# Minibinder mutations against a Veillonella caviae phage tail assembly protein

The starting design is a helical minibinder of 83 residues that meets its target, a phage tail assembly protein from Veillonella caviae, through helices 3 and 4 and the loop between them. All structures and binding changes here are computed from modelled interfaces, not measured.

Target sequence: MAQIIKLTKAINISGEELKEIELDFDSLRGLDLLDAEKEARAAGDESVMLMFSMRYQAAVAAKISVLSYDDVLNLKGNDFTRITNAVATFLMKRG

Starting design: SVVDEIERLLRENAGDKEGARRAIEYFAREARRNAGSRPVREVLKVVQSLARRIRGVDDAENVRGVVLMAEVAADLFREALAQ

Predicted starting complex, target first:
Amino acid sequence: MAQIIKLTKAINISGEELKEIELDFDSLRGLDLLDAEKEARAAGDESVMLMFSMRYQAAVAAKISVLSYDDVLNLKGNDFTRITNAVATFLMKRG
Amino acid sequence: SVVDEIERLLRENAGDKEGARRAIEYFAREARRNAGSRPVREVLKVVQSLARRIRGVDDAENVRGVVLMAEVAADLFREALAQ
């Protein structure tokens, strides 16, 4: 299932203005999660509880959207929080 | 229990930034009070990060997202206290 996150500040990605970002959680593979862990660790994240890490959440968001990791980090604070919260919600589903 | 109280405060304030912030800060104080064990110290780190995170949000949807993370952390706190 894809989730649409409306941005408070439009961004430009590869010459296209985006007012929303699609997060395609159905596309996630275990390899994507391992790659996201590698990215977060390389950026200095040492969290034991990785699912709470904003760096890890941002790396996962990059794997399931058109945004790179750096694109996610450069979002305006409200938009960064909305996107990382959506990832956190997905990761923390119990059941 | 202290965890039941934390969960109640989070639930009651899920869409209210100021109330959620106070609930998360209360959570942090309780976790700090119990930080003699490593599992609780790890929970404390998470809660402190959430306390900082809640200050940066500006709408009810984002507040509810941070509260959800705090509720998950409260479950972990319960488990850590049982060890």
């Amino acid at each position: 299932m894809a989730q649409i996150i409306k941005l408070t500040k439009a961004i430009n990605i590869s010459g296209e203005e985006l007012k929303e970002i699609e997060l395609d959680f159905d596309s996630l593979r275990g390899l994507d999660l391992l790659d996201a862990e590698k990215e977060a660790r390389a950026a200095g994240d040492e969290s034991v509880m990785l699912m709470f890490s904003m760096r890890y959440q941002a790396a996962v968001a990059a794997k399931i959207s058109v945004l790179s990791y750096d694109d996610v980090l450069n979002l305006k604070g409200n938009d960064f929080t909305r996107i990382t919260n959506a990832v956190a919600t997905f990761l923390m589903k119990r059941g | 229990s202290v965890v039941d109280e934390i969960e109640r405060l989070l639930r009651e304030n899920a869409g209210d930034k100021e109330g959620a912030r106070r609930a998360i800060e209360y959570f942090a104080r309780e976790a700090r009070r119990n930080a003699g064990s490593r599992p609780v110290r790890e929970v404390l780190k998470v809660v402190q990060s959430l306390a900082r995170r809640i200050r940066g949000v500006d709408d009810a949807e984002n507040v509810r997202g941070v509260v959800l993370m705090a509720e998950v952390a409260a479950d972990l706190f319960r488990e850590a206290l049982a060890q």

Binder V46, M69, V72, A73 and L76 surround target F52, part of a hydrophobic patch with M49 and M92. Binder R53 hydrogen-bonds to target Q57, T84 and N85, and binder D58 to target N78. Each variant is made from the best design so far, called the working design, and compared with it.

## R53Q+V72I+A73K

The R53Q+V72I+A73K variant is predicted to bind far worse. It has no reliable placement on the target, so its contacts are unknown. The mutations shorten a hydrogen-bonding side chain on helix 3 and alter two helix 4 neighbours of target F52, but their effects cannot be separated here.

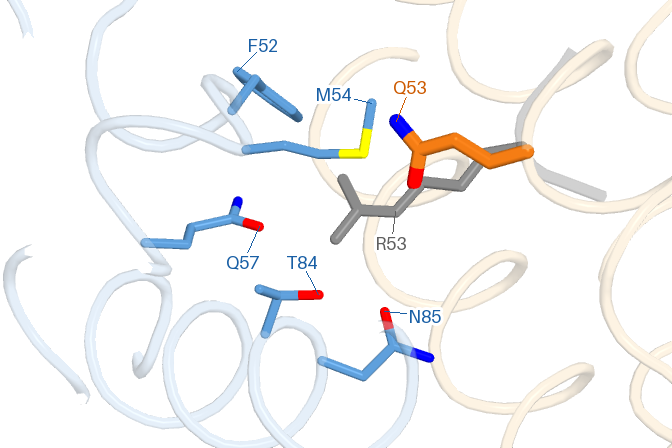
R53Q laid onto the earlier design's pose near target Q57, T84 and N85, with the old side chain gray, the new one orange and target residues blue. Dashes in these pictures mark polar contacts in a single prediction; the discussion ignores those that don't recur across predictions.

## R52Y+V57I+A73Q

When R52Y+V57I+A73Q is applied, binding is expected to weaken. Again the model finds no dependable pose. Binder R52 has no consistent target contact to lose, whereas V57 in the loop touches target T81 and A73 touches target F52. No single mutation can be blamed.

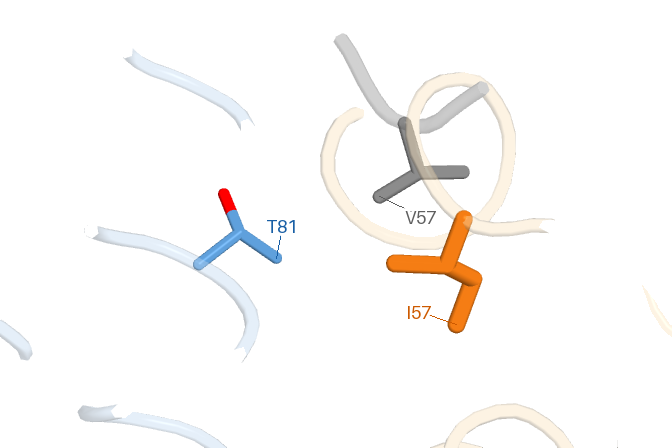
V57I beside target T81.

## G56F

Following G56F, the modelled complex is more stable. The glycine, at the end of helix 3, only grazes target N78, while the phenylalanine rests against target G77. Having no side chain, G77 probably leaves a surface that a flat ring can cover. Binder N62 also gains a hydrogen bond to target N85. G56F enters the working design.

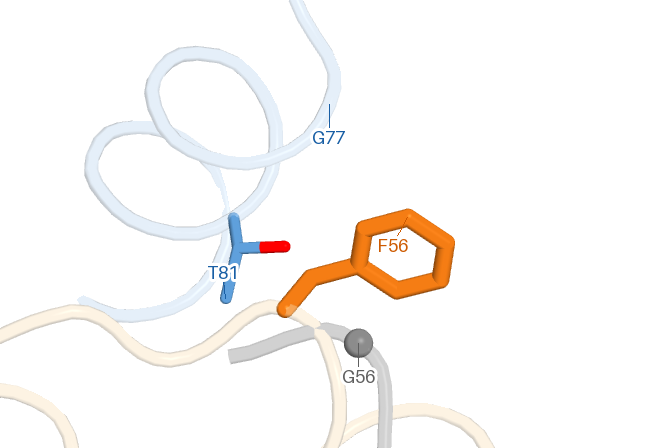
G56F with target G77 and T81.

## N62Q

The N62Q substitution reduces predicted affinity. On helix 4, glutamine keeps the asparagine's hydrogen bonds to target N85 but loses its contact with target R82. The shorter amide seems better sized to serve both partners.

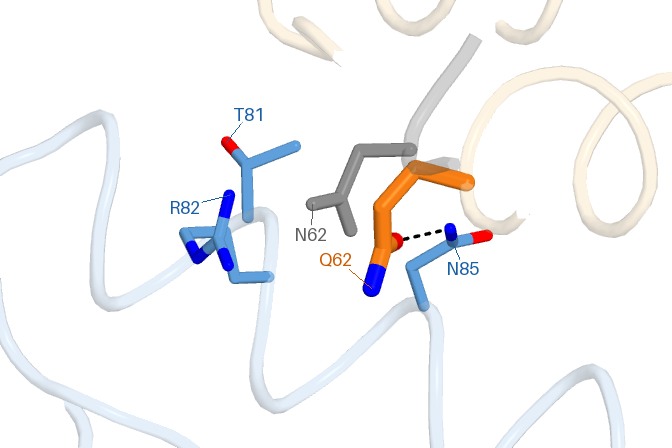
N62Q with target T81, R82 and N85.

## V72T

Predicted affinity for the V72T variant goes down. Valine on helix 4 touches both F52 and M92 of the target, but threonine keeps only F52. The two are similar in shape, so the likely cost is swapping a methyl for a hydroxyl in a hydrophobic patch.

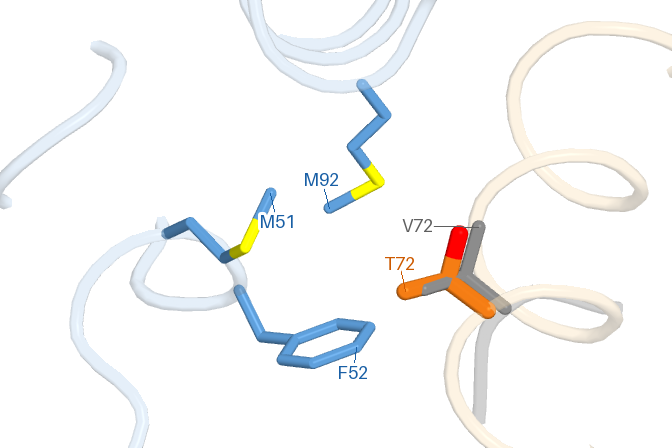
V72T with target M51, F52 and M92.

## V57I

The computed effect of V57I alone is a reduction in binding. The loop valine now only brushes target T81 and N85, and isoleucine makes firmer contact with T81. Binder R53 also gains contacts with target T81 and the F52 backbone, but binder D58 loses its hydrogen bond and packing with target N78. The extra bulk may shift the loop at the expense of that anchor.

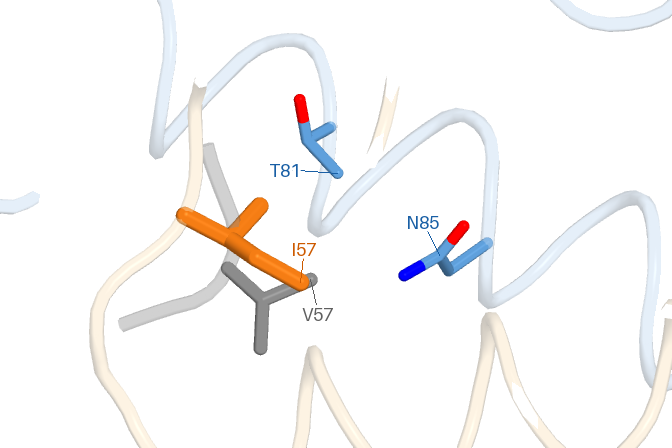
V57I with target T81 and N85.

## A73K

The A73K variant is predicted to bind far worse. The helix 4 alanine sits against target F52, and with lysine there the binder has no convincing pose. Burying a charge beside that ring is probably costly. This mutation could by itself account for the R53Q+V72I+A73K result.

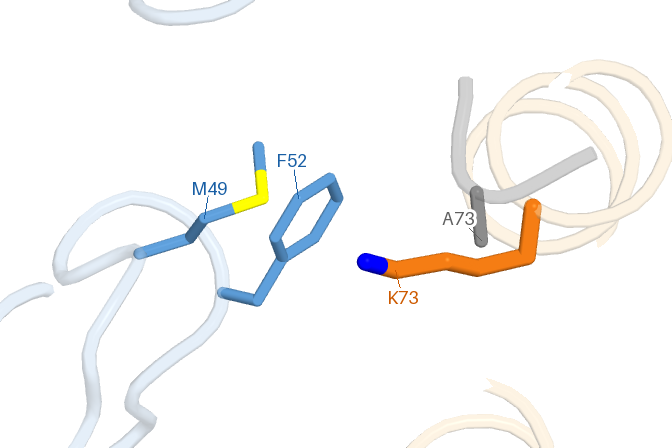
A73K with target M49 and F52.

## A73L

When A73L is applied, the modelled interaction strengthens. Leucine touches target F52 as alanine does, presumably covering more of the ring. Set beside lysine, this suggests that the site welcomes a larger side chain if it is nonpolar. A73L joins G56F in the working design.

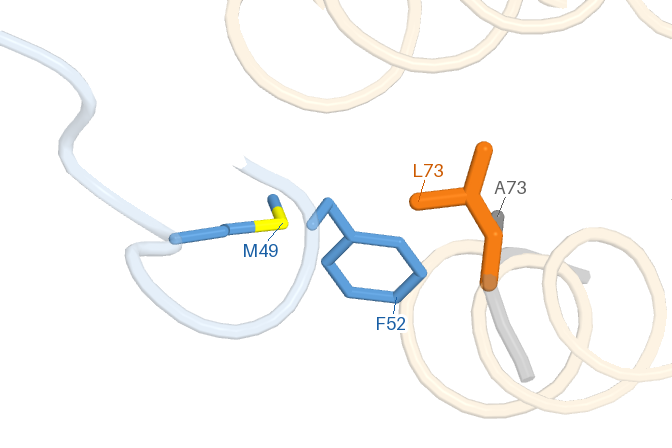
A73L with target M49 and F52.

## R53K

Following R53K, the complex is predicted to be less stable. In the working design, the helix 3 arginine lies against target M54 and hydrogen-bonds to Q57 and N85. Lysine keeps these, adding contact with target T81 and a hydrogen bond to T84. The contacts do not explain the decline.

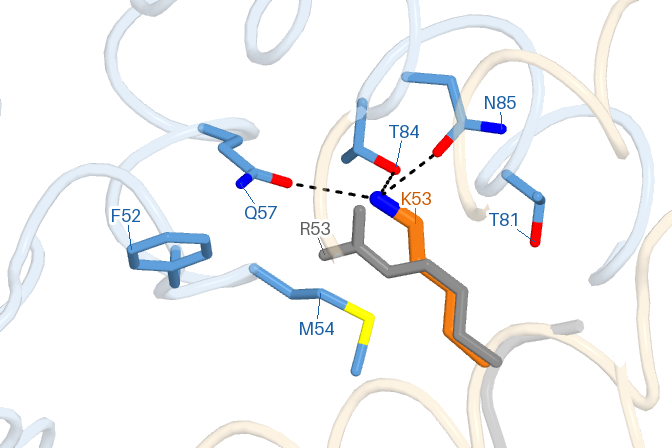
R53K with target M54, Q57, T81, T84 and N85.

## E42F

The E42F substitution sharply reduces predicted affinity. The helix 3 glutamate rests on target V48, whereas phenylalanine meets M49. Binder L76 gains contact with target M49 and binder R53 with T81, but binder V46 loses M49, and the hydrogen bonds from binder R53 to target N85 and binder D58 to target N78 disappear. The ring may unsettle the whole interface.

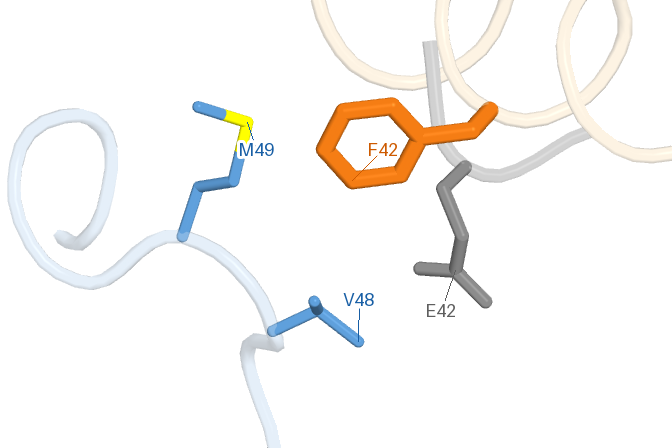
E42F with target V48 and M49.

## S49I

Predicted affinity for the S49I variant falls steeply. Serine and isoleucine alike make only marginal contact with target M54 from helix 3. Meanwhile binder E42, V46 and D58 lose their packing against target V48, M49 and N78, respectively. The branched side chain may disturb how the helix sits while adding nothing itself.

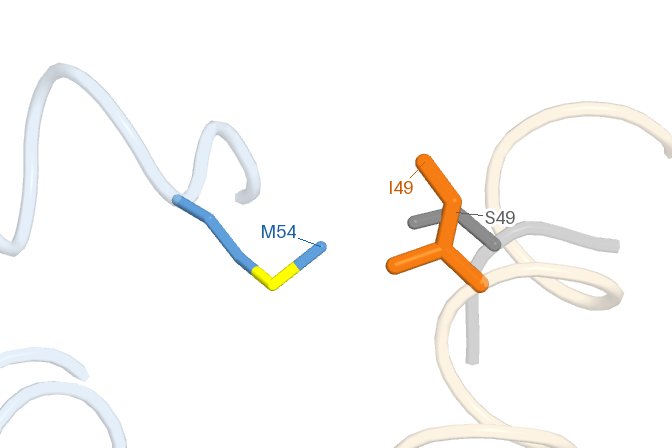
S49I beside target M54.

## R53K+M69Q+L76H

The computed effect of R53K+M69Q+L76H is an improvement in binding. K53 makes the same contacts as in the single variant. On helix 4, Q69 gives up methionine's contact with target F52, keeps A88 and M92, and adds a hydrogen bond to N85. H76 touches target M49 as well as the F52 that leucine reaches.

Since R53K alone is unfavorable, the gain plausibly comes from the helix 4 mutations or from the combination, though neither M69Q nor L76H is isolated. All three enter the working design.

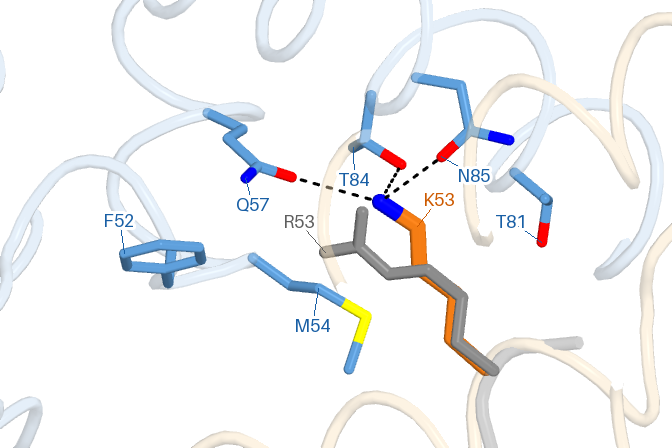
R53K, from the combined variant, with target M54, Q57, T81, T84 and N85.

## V72Y

The V72Y variant is predicted to bind worse. Tyrosine touches target F52 and M92 just as valine does, so the contacts give no clear reason. Together with V72T, the result suggests a preference for a compact, wholly nonpolar side chain.

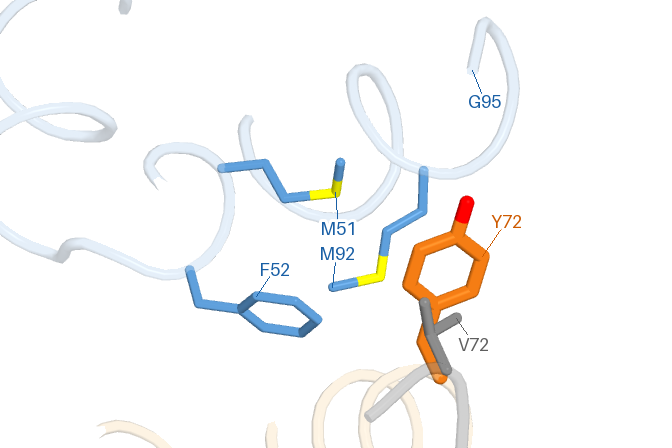
V72Y with target M51, F52 and M92.

## K53Y

When K53Y is applied, binding is expected to weaken. Tyrosine keeps lysine's packing against target M54 and T81 and its hydrogen bond to T84, and bonds to the target backbone at T81 and N85. Binder F56 also gains a backbone hydrogen bond with target T81. However, the bond to target Q57 is lost along with the positive charge, and a rigid ring may suit this polar cluster less well.

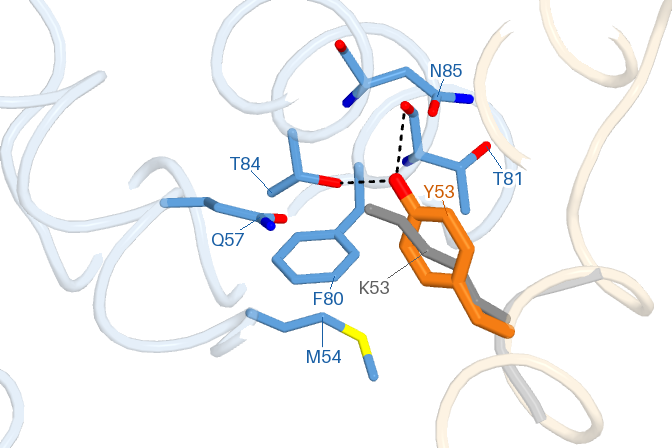
K53Y with target M54, Q57, T81, T84 and N85.

## V46R+K53Q+L68V

Following V46R+K53Q+L68V, the modelled complex is far less stable. On helix 3, R46 keeps target F52 but trades M49 for a hydrogen bond to S47. Q53 retains only target M54, losing all of lysine's hydrogen bonds. On helix 4, the shorter V68 no longer reaches target T89. Any of these losses could contribute.

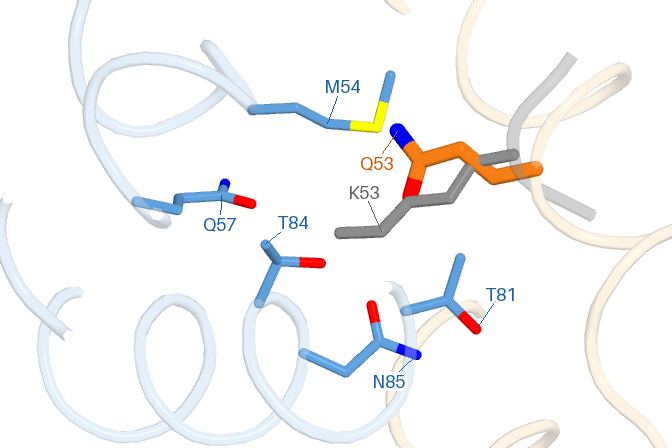
K53Q with target M54, Q57, T81, T84 and N85.

## G65A

The G65A substitution enhances predicted affinity. Glycine on helix 4 hardly meets target N85, while alanine's methyl settles against it. Binder V46 loses contact with target M49, and binder N62 loses its backbone hydrogen bond with target N85. Filling a small gap, along with alanine's greater helix propensity, probably outweighs these losses. G65A is kept.

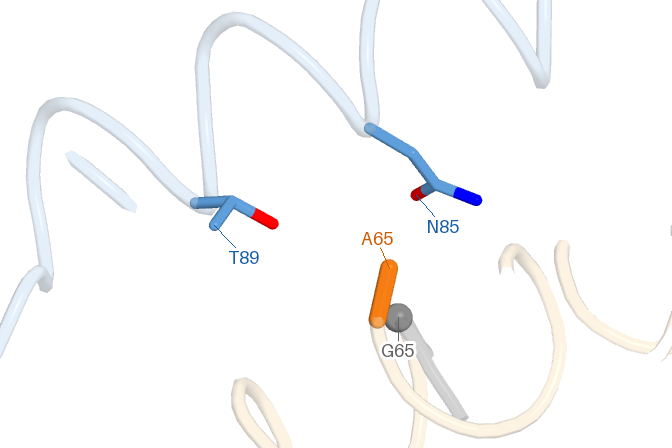
G65A with target N85 and T89.

## The design with R53K+G56F+G65A+M69Q+A73L+L76H

This is the best design overall. Its interface is confidently modelled, and it is predicted to bind far better than the starting design.

Final sequence: SVVDEIERLLRENAGDKEGARRAIEYFAREARRNAGSRPVREVLKVVQSLARKIRFVDDAENVRAVVLQAEVLADHFREALAQ

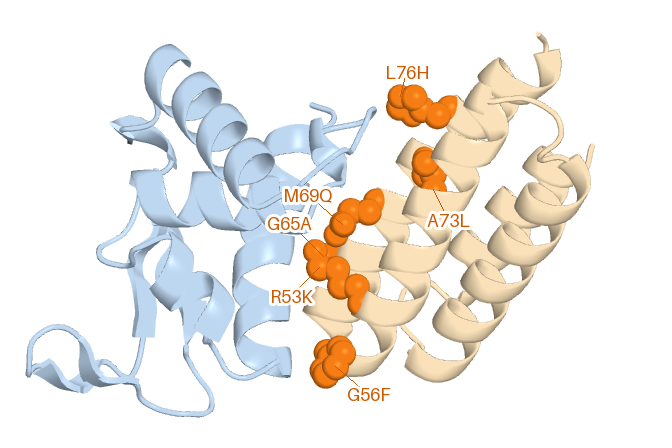
The whole final complex, with the target pale blue, the binder pale orange and side chains that differ from the start as orange spheres.

## What the target wants from a binder

The predictions favor close, mostly nonpolar cover for target M49, F52 and M92: a compact valine at binder 72 and leucine at 73, flanked by V46 and H76. Binder L68 reaches target T89, and an aromatic ring at binder 56 covers target G77.

Around target Q57, T84 and N85, they favor a long, basic hydrogen-bond donor at binder 53: arginine, or lysine when accompanied by Q69 and H76. Target N85 also takes hydrogen bonds from binder N62 and Q69 and contact from a small alanine at 65. Binder D58 anchors the loop to target N78 and forms a salt bridge with R82.

The predictions disfavor lysine at binder 73, threonine or tyrosine at 72, tyrosine at 53 and glutamine at 62. They also argue against added hydrophobic bulk at binder 42, 49 and 57, where each such mutation weakens the hold of binder D58 on target N78.